# Fitting a minibinder to a TnsA endonuclease C-terminal domain-containing protein

A leucine stands at the centre of this binding site, on a helix that offers acidic side chains to one side of it and hydrophobic ones to the other. The target is a TnsA endonuclease C-terminal domain-containing protein from Bacillales, possibly represented here by a single domain.

Target sequence: MTELEIPKTLTRNISYIHDYYDIQQYDAFQNINSQTIEDLALELLKRVIDKDRSIREITSLFDKEVHLPFGSGMTLFYHLLAQNIIQIDMLKPLNVEETMVIQTL

Starting binder, 68 residues: SSDEERLKILINYLSNGGGIKEKARRAYRFFKIFFDMPPEGIEKMKAFLKKNFPEVLPAFLKIVKENQ

This is the structural model for those sequences.
């Protein structure tokens, strides 16, 4: 990875994750109150830190378990990142198909 | 360890905005979901709040009592 690619990767990740700060702009969450959204985010967070699986696998299983449309769990995952509740290595491309290392401050 | 990671995430979750009452509500939701509400879980959360957010502890205990 060149030095020019590192700044572009970081900028791209920040911009992409920022869109998830307002989670109610997404169809699955438009009619769900903020308290329920927080509870769902905490339930997902528990699965993220307790399992050694890819984020894709975790969020896909989560959607089925809680009866949400496909993609809802992934949206919640990015919401948690946008809120800085969990962190990932922003200098690398986001890869939800592998087990991600969740960083903490 | 998973417990250390949970506590660091809890610090992040409680440190985001809000007053004592909101932090107590957040602590209660985290406790309910992550510690499964047994006596051991309550004691873990009390110890955490006493150490890291002592001003939140009375409000947290009030919420616990109200939901029994």
């Amino acid at each position: 990875m060149t030095e020019l690619e590192i700044p572009k990767t970081l900028t791209r990740n920040i911009s992409y994750i920022h869109d998830y700060y307002d989670i109610q702009q997404y169809d699955a969450f438009q009619n769900i109150n903020s308290q329920t959204i927080e509870d769902l985010a905490l339930e997902l967070l528990k699965r993220v830190i307790d399992k050694d699986r890819s984020i894709r696998e975790i969020t896909s299983l989560f959607d089925k378990e809680v009866h949400l449309p496909f993609g809802s769990g992934m949206t919640l995952f990015y919401h948690l990142l946008a809120q800085n509740i969990i962190q990932i290595d922003m200098l690398k491309p986001l890869n939800v198909e592998e087990t991600m290392v969740i960083q903490t401050l | 360890s998973s417990d250390e990671e949970r506590l660091k995430i809890l610090i992040n979750y409680l440190s985001n905005g809000g007053g004592i009452k909101e932090k107590a509500r957040r602590a209660y939701r985290f406790f309910k979901i992550f510690f499964d509400m047994p006596p051991e879980g309550i004691e873990k959360m009390k110890a955490f709040l006493k150490k890291n957010f002592p001003e939140v502890l009375p409000a947290f205990l009030k919420i616990v009592k109200e939901n029994q």

That leucine, target Leu42, meets binder Tyr13 from the first helix and Ile33 and Phe34 from the second. Binder Ile9 rests against target Leu45, Ile49 and Ile86, while binder Arg6, Arg26 and Arg29 pair with target Asp50, Glu38 and Asp39, respectively.

All structures and effects described here come from computation, not experiment. Each trial makes substitutions in the template, the best binder so far.

## Trial 1: Leucine in place of Asn16

With leucine in place of Asn16, the predicted binding outlook is positive. The asparagine, on the first helix, only grazes target Gln83 and Ile85, whereas leucine settles against Ile85. An aliphatic side chain probably suits this nonpolar neighbour better than an amide does. The variant becomes the template.

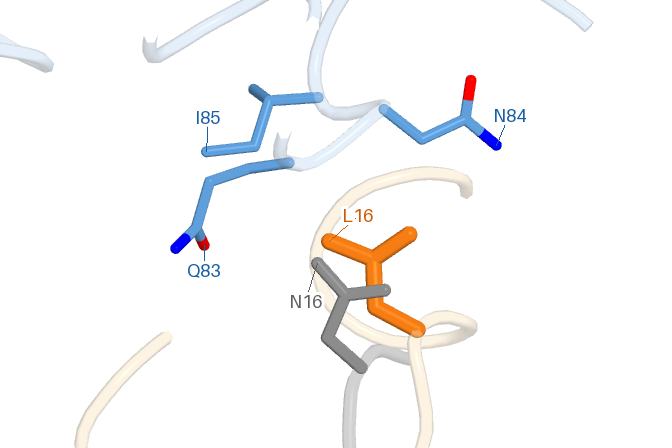
Leucine (orange) replaces binder Asn16 (gray) beside target Gln83, Asn84 and Ile85 (blue). In every panel, a dashed line is a polar contact in that particular model; only those that persist from model to model count as bonds in the text.

## Trial 2: Threonine in place of Asn12, leucine in place of Phe34

In the Thr12 and Leu34 variant, predicted recognition of the target is far poorer. In the template, Asn12 hydrogen-bonds to the backbone of target Ile85, and Phe34 covers target Leu42, Leu45, Lys46 and Ile49. The variant cannot be placed reliably, so its contacts are unknown. Threonine may be too short for the backbone bond, but either substitution could be responsible, and neither is kept.

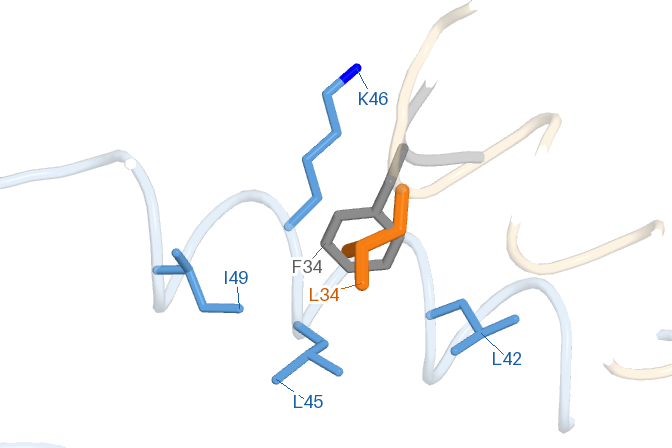
Leucine replaces binder Phe34 near target Leu42, Leu45, Lys46 and Ile49.

## Trial 3: Aspartate in place of Leu16

When aspartate is introduced in place of Leu16, the modelled complex is much weaker, with no dependable binding geometry. The likely cost is exchanging leucine's packing against target Ile85 for a carboxylate, which resists removal from water. Leu16 stays.

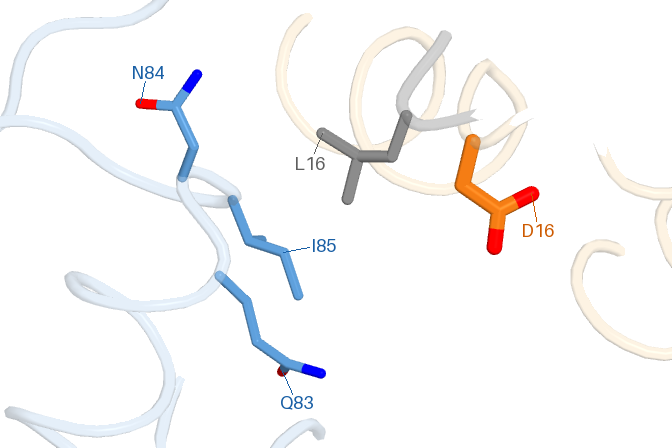
Aspartate replaces binder Leu16 near target Gln83, Asn84 and Ile85.

## Trial 4: Alanine in place of Ile9

The expected consequence of alanine in place of Ile9 is roughly preserved binding. Isoleucine here touches target Ile49 and Thr104, while alanine meets target Leu45. Binder Phe34 loses target Ile49, but binder Glu5 picks it up, and binder Ser2 and Lys8 gain hydrogen bonds to target Asp50 and Gln87. These gains may offset the smaller side chain. The template is unchanged.

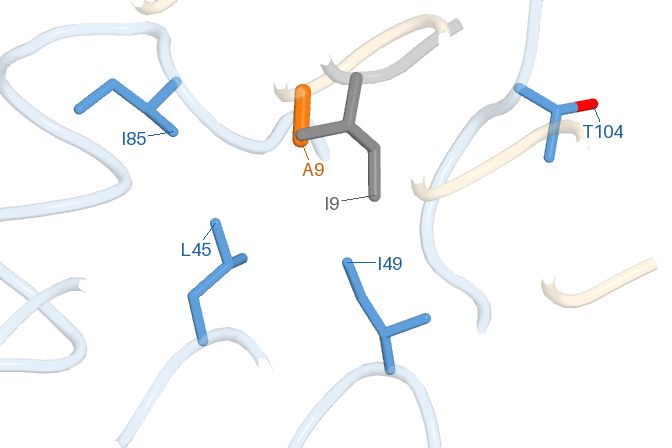
Alanine replaces binder Ile9 among target Leu45, Ile49, Ile85 and Thr104.

## Trial 5: Isoleucine in place of Ser1, lysine in place of Arg26

For Ile1 together with Lys26, the computed outlook is negative. At the binder's N terminus, isoleucine keeps serine's contact with target Ile49 but loses its hydrogen bond to target Asp50. Lysine, like the arginine in this template, scarcely reaches target Glu38, and binder Phe34 slips off target Leu42. Either loss could matter, and the pair is set aside.

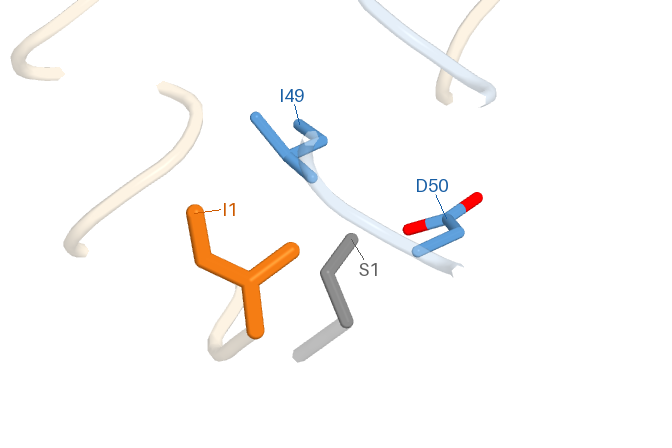
Isoleucine replaces binder Ser1 beside target Ile49 and Asp50.

## Trial 6: Tryptophan in place of Phe31, valine in place of Phe34

The Trp31 and Val34 variant is predicted to recognize the target far better. Both positions lie on the second helix, and position 31 makes no lasting target contact before or after. Phe34 spans target Leu42, Leu45, Lys46 and Ile49, of which valine keeps only Leu42. Binder Phe30 now reaches that leucine too, while binder Arg29 leaves target Gln35 and binder Ile33 loses its backbone hydrogen bond to target Lys46.

Valine may let the helix seat differently, and tryptophan may alter the binder's internal packing, but their contributions cannot be separated. Both enter the template.

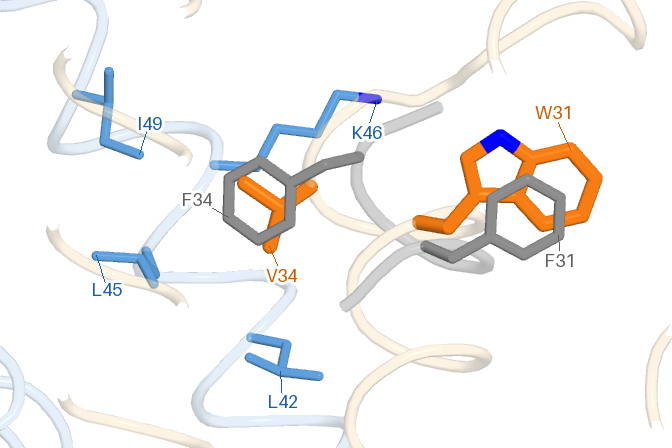
Valine replaces binder Phe34 and tryptophan replaces Phe31, shown with target Leu42, Leu45, Lys46 and Ile49.

## Trial 7: Arginine in place of Ile9, lysine in place of Glu22

When Arg9 and Lys22 are introduced, the predicted complex is far weaker and its arrangement uncertain. Template Ile9 nestles among target Leu45, Ile49, Ile86 and Thr104, while binder Glu22 lies near the like charge of target Glu38. Lysine could in principle relieve that repulsion, so arginine's charge in a hydrophobic patch is the likelier problem, though it is not tested alone. Neither is retained.

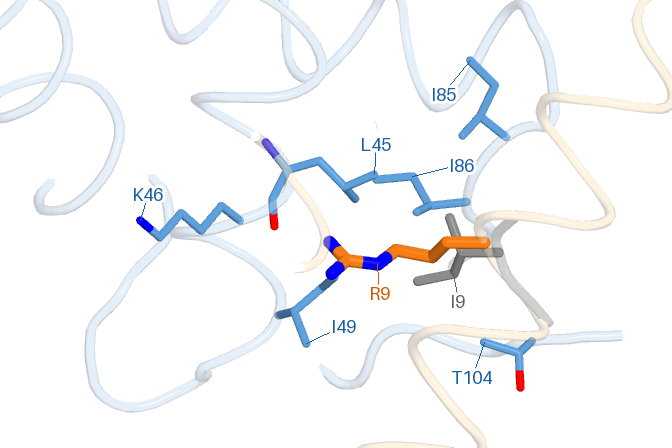
Arginine replaces binder Ile9, overlaid on the template's pose, near target Leu45, Lys46, Ile49, Ile85, Ile86 and Thr104.

## Trial 8: Lysine in place of Pro38

The computed consequence of lysine in place of Pro38 is essentially unchanged binding. Neither residue engages the target steadily from this binder loop, which probably explains the tolerance. The template keeps proline.

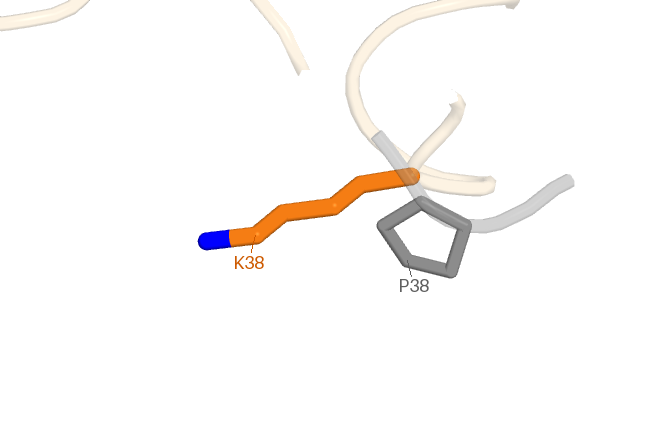
Lysine replaces binder Pro38, with no target residue close enough to draw.

## Trial 9: Aspartate in place of Arg6, glutamate in place of Tyr13

With Asp6 and Glu13, the predicted outlook is strongly negative. Template Arg6 lies against target Ile49 and forms a salt bridge with target Asp50; binder Tyr13 hydrogen-bonds to target Glu38 and covers target Leu42. No trustworthy arrangement emerges for the variant, plausibly because each new carboxylate would face an acidic residue. The template stands.

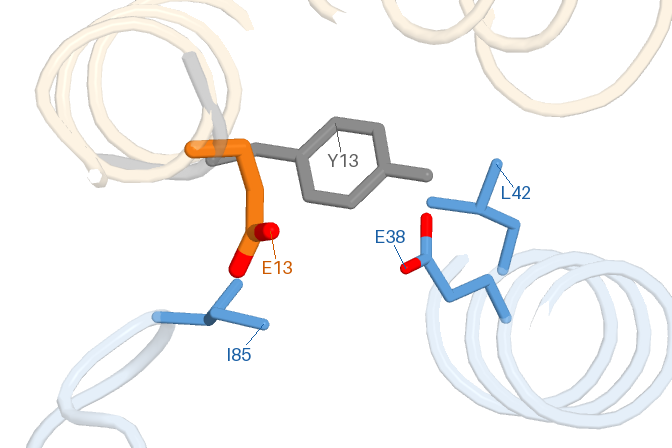
Glutamate replaces binder Tyr13, overlaid on the template's pose, near target Glu38, Leu42 and Ile85.

## Trial 10: Arginine in place of Glu5, aspartate in place of Ile33

In the Arg5 and Asp33 variant, modelled recognition is far poorer. Position 5 trades a salt bridge to target Lys51 for one to target Asp50 and gains target Ile49. Position 33 gives up packing against target Asp39, Leu42 and Glu43, and merely brushes target Leu42 and Lys46.

Binder Tyr13 and Arg29 gain packing against target Glu38 and Leu42, but binder Phe30 leaves that leucine and binder Asp36 loses its salt bridge to target Lys46. Aspartate seems ill suited to a leucine bordered by acids, although its effect is not isolated. Both substitutions are dropped.

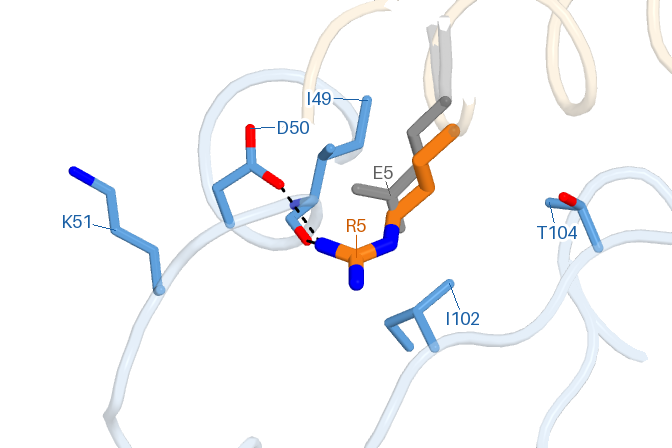
Arginine replaces binder Glu5 near target Ile49, Asp50, Lys51, Ile102 and Thr104.

## Trial 11: Lysine in place of Arg25, threonine in place of Ile33

When Lys25 and Thr33 are introduced, the complex is expected to be weaker. Arg25 touches target Gln35 and pairs with target Glu38; lysine sustains neither contact, although binder Arg29 takes up the glutamine. Threonine keeps isoleucine's contacts with target Leu42 and Glu43 but loses Asp39. Shorter reach at either position may explain the decline, and the template is retained.

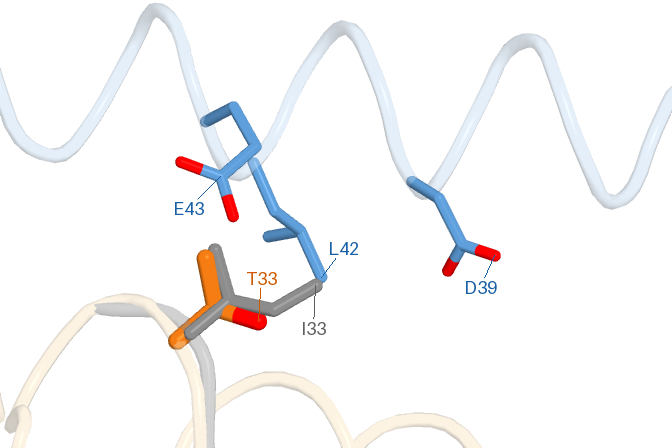
Threonine replaces binder Ile33 beside target Asp39, Leu42 and Glu43.

## Trial 12: Arginine in place of Tyr13

The predicted consequence of arginine in place of Tyr13 is greatly weakened binding. Arginine turns the hydrogen bond with target Glu38 into a salt bridge, keeps target Leu42 and adds target Ile85, while binder Ser2 gains a hydrogen bond to target Asp50. These contacts do not explain the loss. Perhaps a rigid aromatic ring fits here at less cost than a flexible, charged chain. Tyr13 stays.

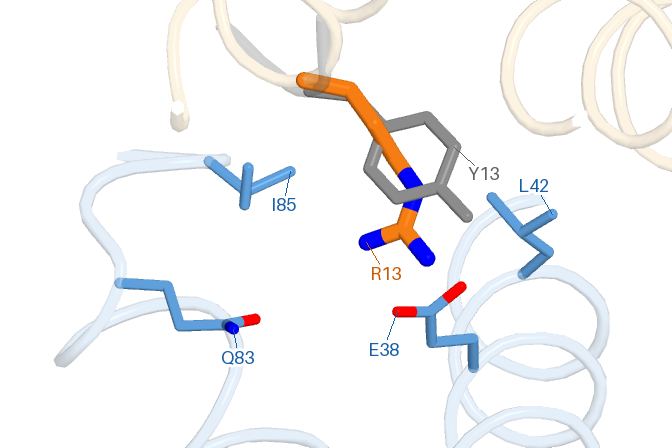
Arginine replaces binder Tyr13 among target Glu38, Leu42, Gln83 and Ile85.

## Trial 13: Arginine in place of Leu16, lysine in place of Arg26

For Arg16 with Lys26, the modelled outlook is negative. Arginine retains leucine's packing against target Gln83 and Ile85 and adds hydrogen bonding to that glutamine, including its backbone. However, target Glu38 loses both its salt bridge with binder position 26 and its hydrogen bond with binder Tyr13, which gains target Ile85. The losses may outweigh the new bonds, and the pair is not carried forward.

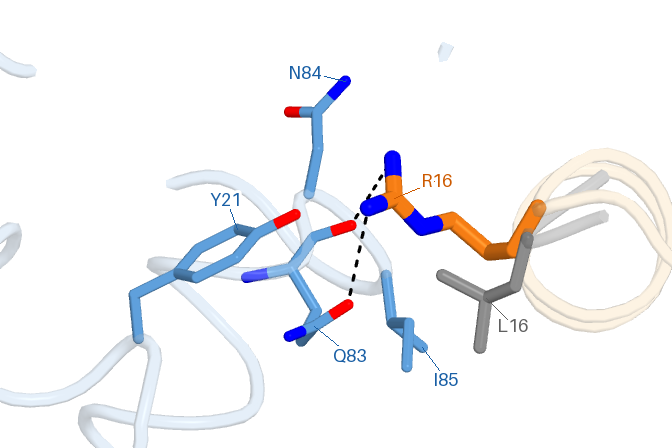
Arginine replaces binder Leu16 near target Tyr21, Gln83, Asn84 and Ile85.

## Trial 14: Isoleucine in place of Glu5, tyrosine in place of Ile33

In the Ile5 and Tyr33 variant, computed recognition is poorer. Position 5 exchanges its salt bridge to target Lys51 for contact with target Thr104. Tyrosine preserves the packing of Ile33 and adds a hydrogen bond to target Asp39. Yet binder Arg26 and Asp36 lose their salt bridges, and binder Phe30 leaves target Leu42, possibly because the larger ring displaces the second helix. Neither substitution is kept.

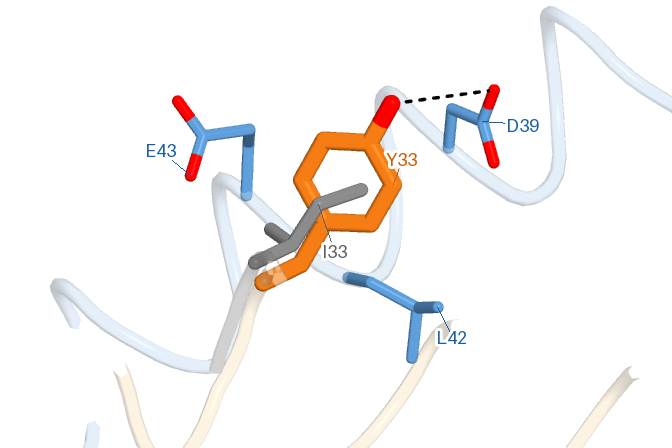
Tyrosine replaces binder Ile33 beside target Asp39, Leu42 and Glu43.

## Trial 15: Valine in place of Ile9, lysine in place of Leu16

With Val9 and Lys16 introduced, the predicted complex is weaker. Valine holds target Leu45 and Ile86 but no longer reaches Ile49 or Thr104. Lysine keeps target Ile85 and replaces packing against target Gln83 with a hydrogen bond. Target Glu38 gains packing from binder Tyr13 but loses its salt bridge with binder Arg26. Since an earlier template tolerates alanine at position 9, smaller size alone is a doubtful explanation. The template stands.

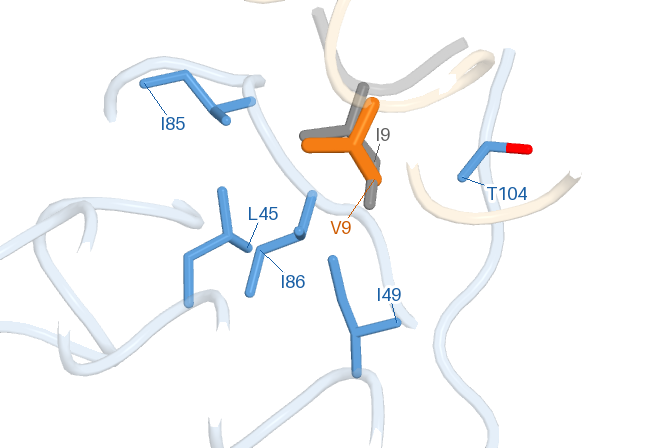
Valine replaces binder Ile9 among target Leu45, Ile49, Ile85, Ile86 and Thr104.

## Trial 16: Isoleucine in place of Glu5, proline in place of Ile9

The expected consequence of Ile5 with Pro9 is weakened binding. Proline keeps target Leu45 and Ile86, while position 5 leaves target Lys51 and takes over target Ile49 and Thr104. Binder Asn12 gains a hydrogen bond to the backbone of target Asn84, but binder Leu16 loses target Ile85 and binder Arg26 its salt bridge. Proline lacks a backbone amide hydrogen and may distort the first helix. The pair is set aside.

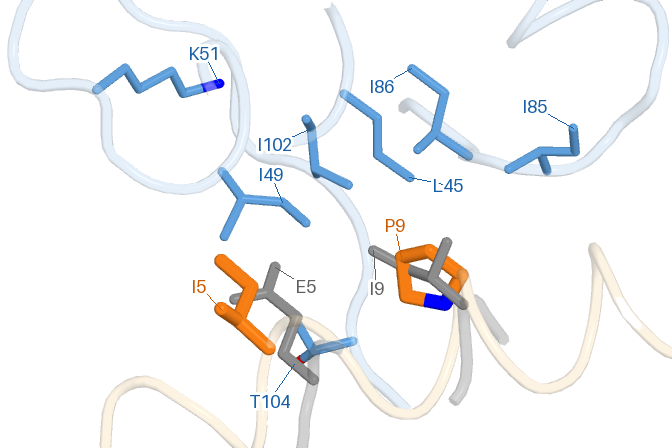
Proline replaces binder Ile9 and isoleucine replaces Glu5, near target Leu45, Ile49, Lys51, Ile85, Ile86, Ile102 and Thr104.

## Trial 17: Phenylalanine in place of Leu16, tyrosine in place of Phe30

For Phe16 with Tyr30, the predicted outlook is negative. Position 16 shifts from target Gln83 to Asn84 while keeping Ile85, and position 30 adds target Leu45 to its contact with Leu42. The contacts offer no clear cause, though extra bulk or a partly buried hydroxyl might be costly. The template is unchanged.

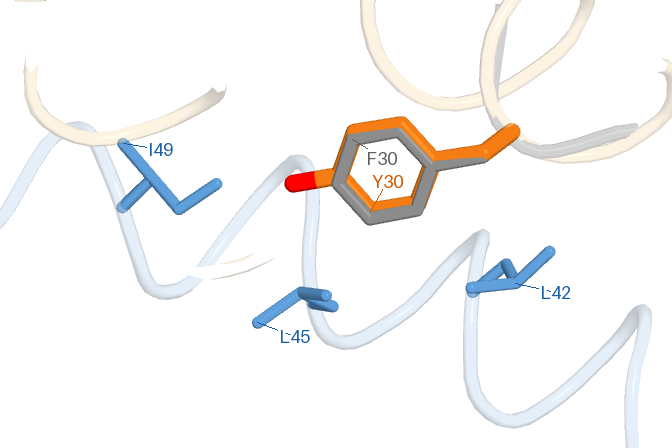
Tyrosine replaces binder Phe30 near target Leu42, Leu45 and Ile49.

## Trial 18: Tryptophan in place of Val34

In the Trp34 variant, predicted recognition is far poorer. Where valine simply touches target Leu42, tryptophan hydrogen-bonds to that residue's backbone and spreads over target Leu45, Lys46 and Ile49. That lysine regains its bond to the backbone of binder Ile33 but loses its salt bridge with binder Asp36. The resemblance to the earlier Phe34 contacts suggests that a large ring seats the helix less favorably, despite touching more of the target. Val34 stays.

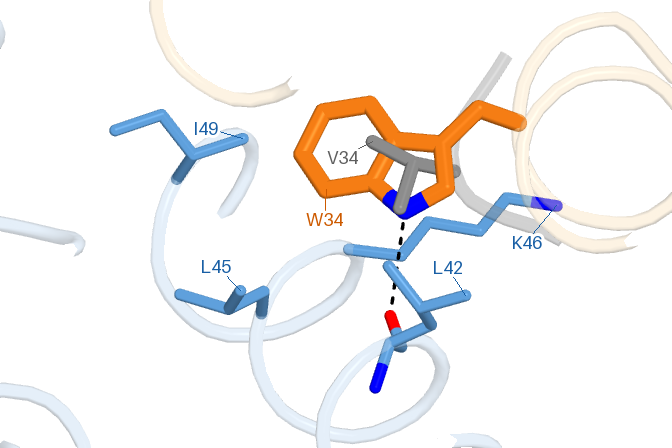
Tryptophan replaces binder Val34 beside target Leu42, Leu45, Lys46 and Ile49.

## Trial 19: Lysine in place of Ser2, leucine in place of Glu5

When Lys2 and Leu5 are introduced, the modelled complex is tighter. Ser2 has no persistent target contact, whereas lysine lies along target Ile49 and hydrogen-bonds to the backbone of target Asp50. Leucine gives up glutamate's salt bridge to target Lys51 and also meets target Ile49. Fuller coverage of this isoleucine plausibly explains the joint gain, and both substitutions enter the template.

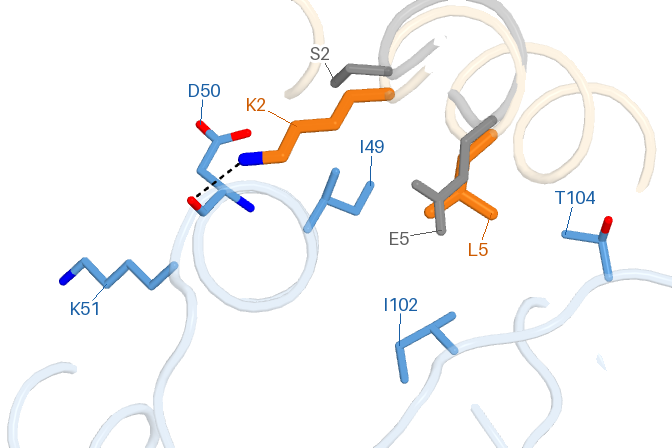
Leucine replaces binder Glu5 and lysine replaces Ser2, near target Ile49, Asp50, Lys51, Ile102 and Thr104.

## The resulting binder and the target's preferences

The best design overall carries Lys2, Leu5, Leu16, Trp31 and Val34. It is predicted to bind far better than the starting binder, and its interface is modelled with confidence.

Final sequence: SKDELRLKILINYLSLGGGIKEKARRAYRFWKIVFDMPPEGIEKMKAFLKKNFPEVLPAFLKIVKENQ

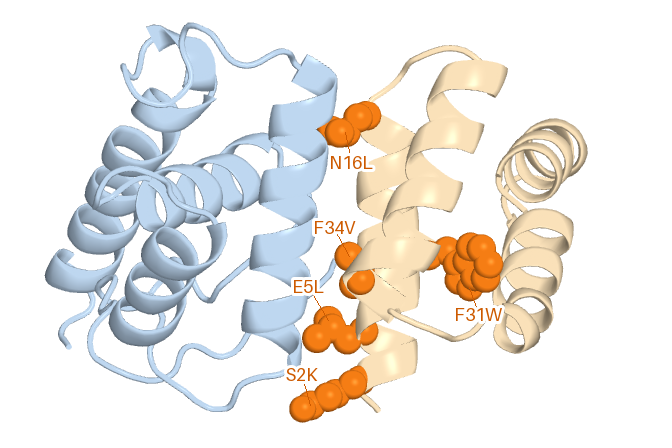
The final complex shows the target in pale blue and the binder in pale orange, with side chains that differ from the start as orange spheres.

The predictions favor nonpolar cover for target Leu42, Leu45, Ile49 and Ile85. On the binder's first helix, that means Lys2 with Leu5, tyrosine at 13, leucine at 16 and an aliphatic residue at 9, where alanine is also tolerated in an earlier template. On the second, it means Phe30, Ile33 and a compact valine at 34, accompanied by Trp31. Around this centre, the favored design keeps binder Asn12 bonded to the target backbone and arginines at 6, 25, 26 and 29 facing target Asp50, Glu38 and Asp39.

The predictions most clearly disfavor aspartate at binder position 16, arginine at 13 and tryptophan at 34. Paired substitutions also caution against acids at 6, 13 and 33, arginine or proline at 9, and lysine at 25 or 26. Added hydrogen bonds and salt bridges do not reliably improve predicted binding, which appears to depend more on side chains that fit the hydrophobic centre while leaving its charged border paired.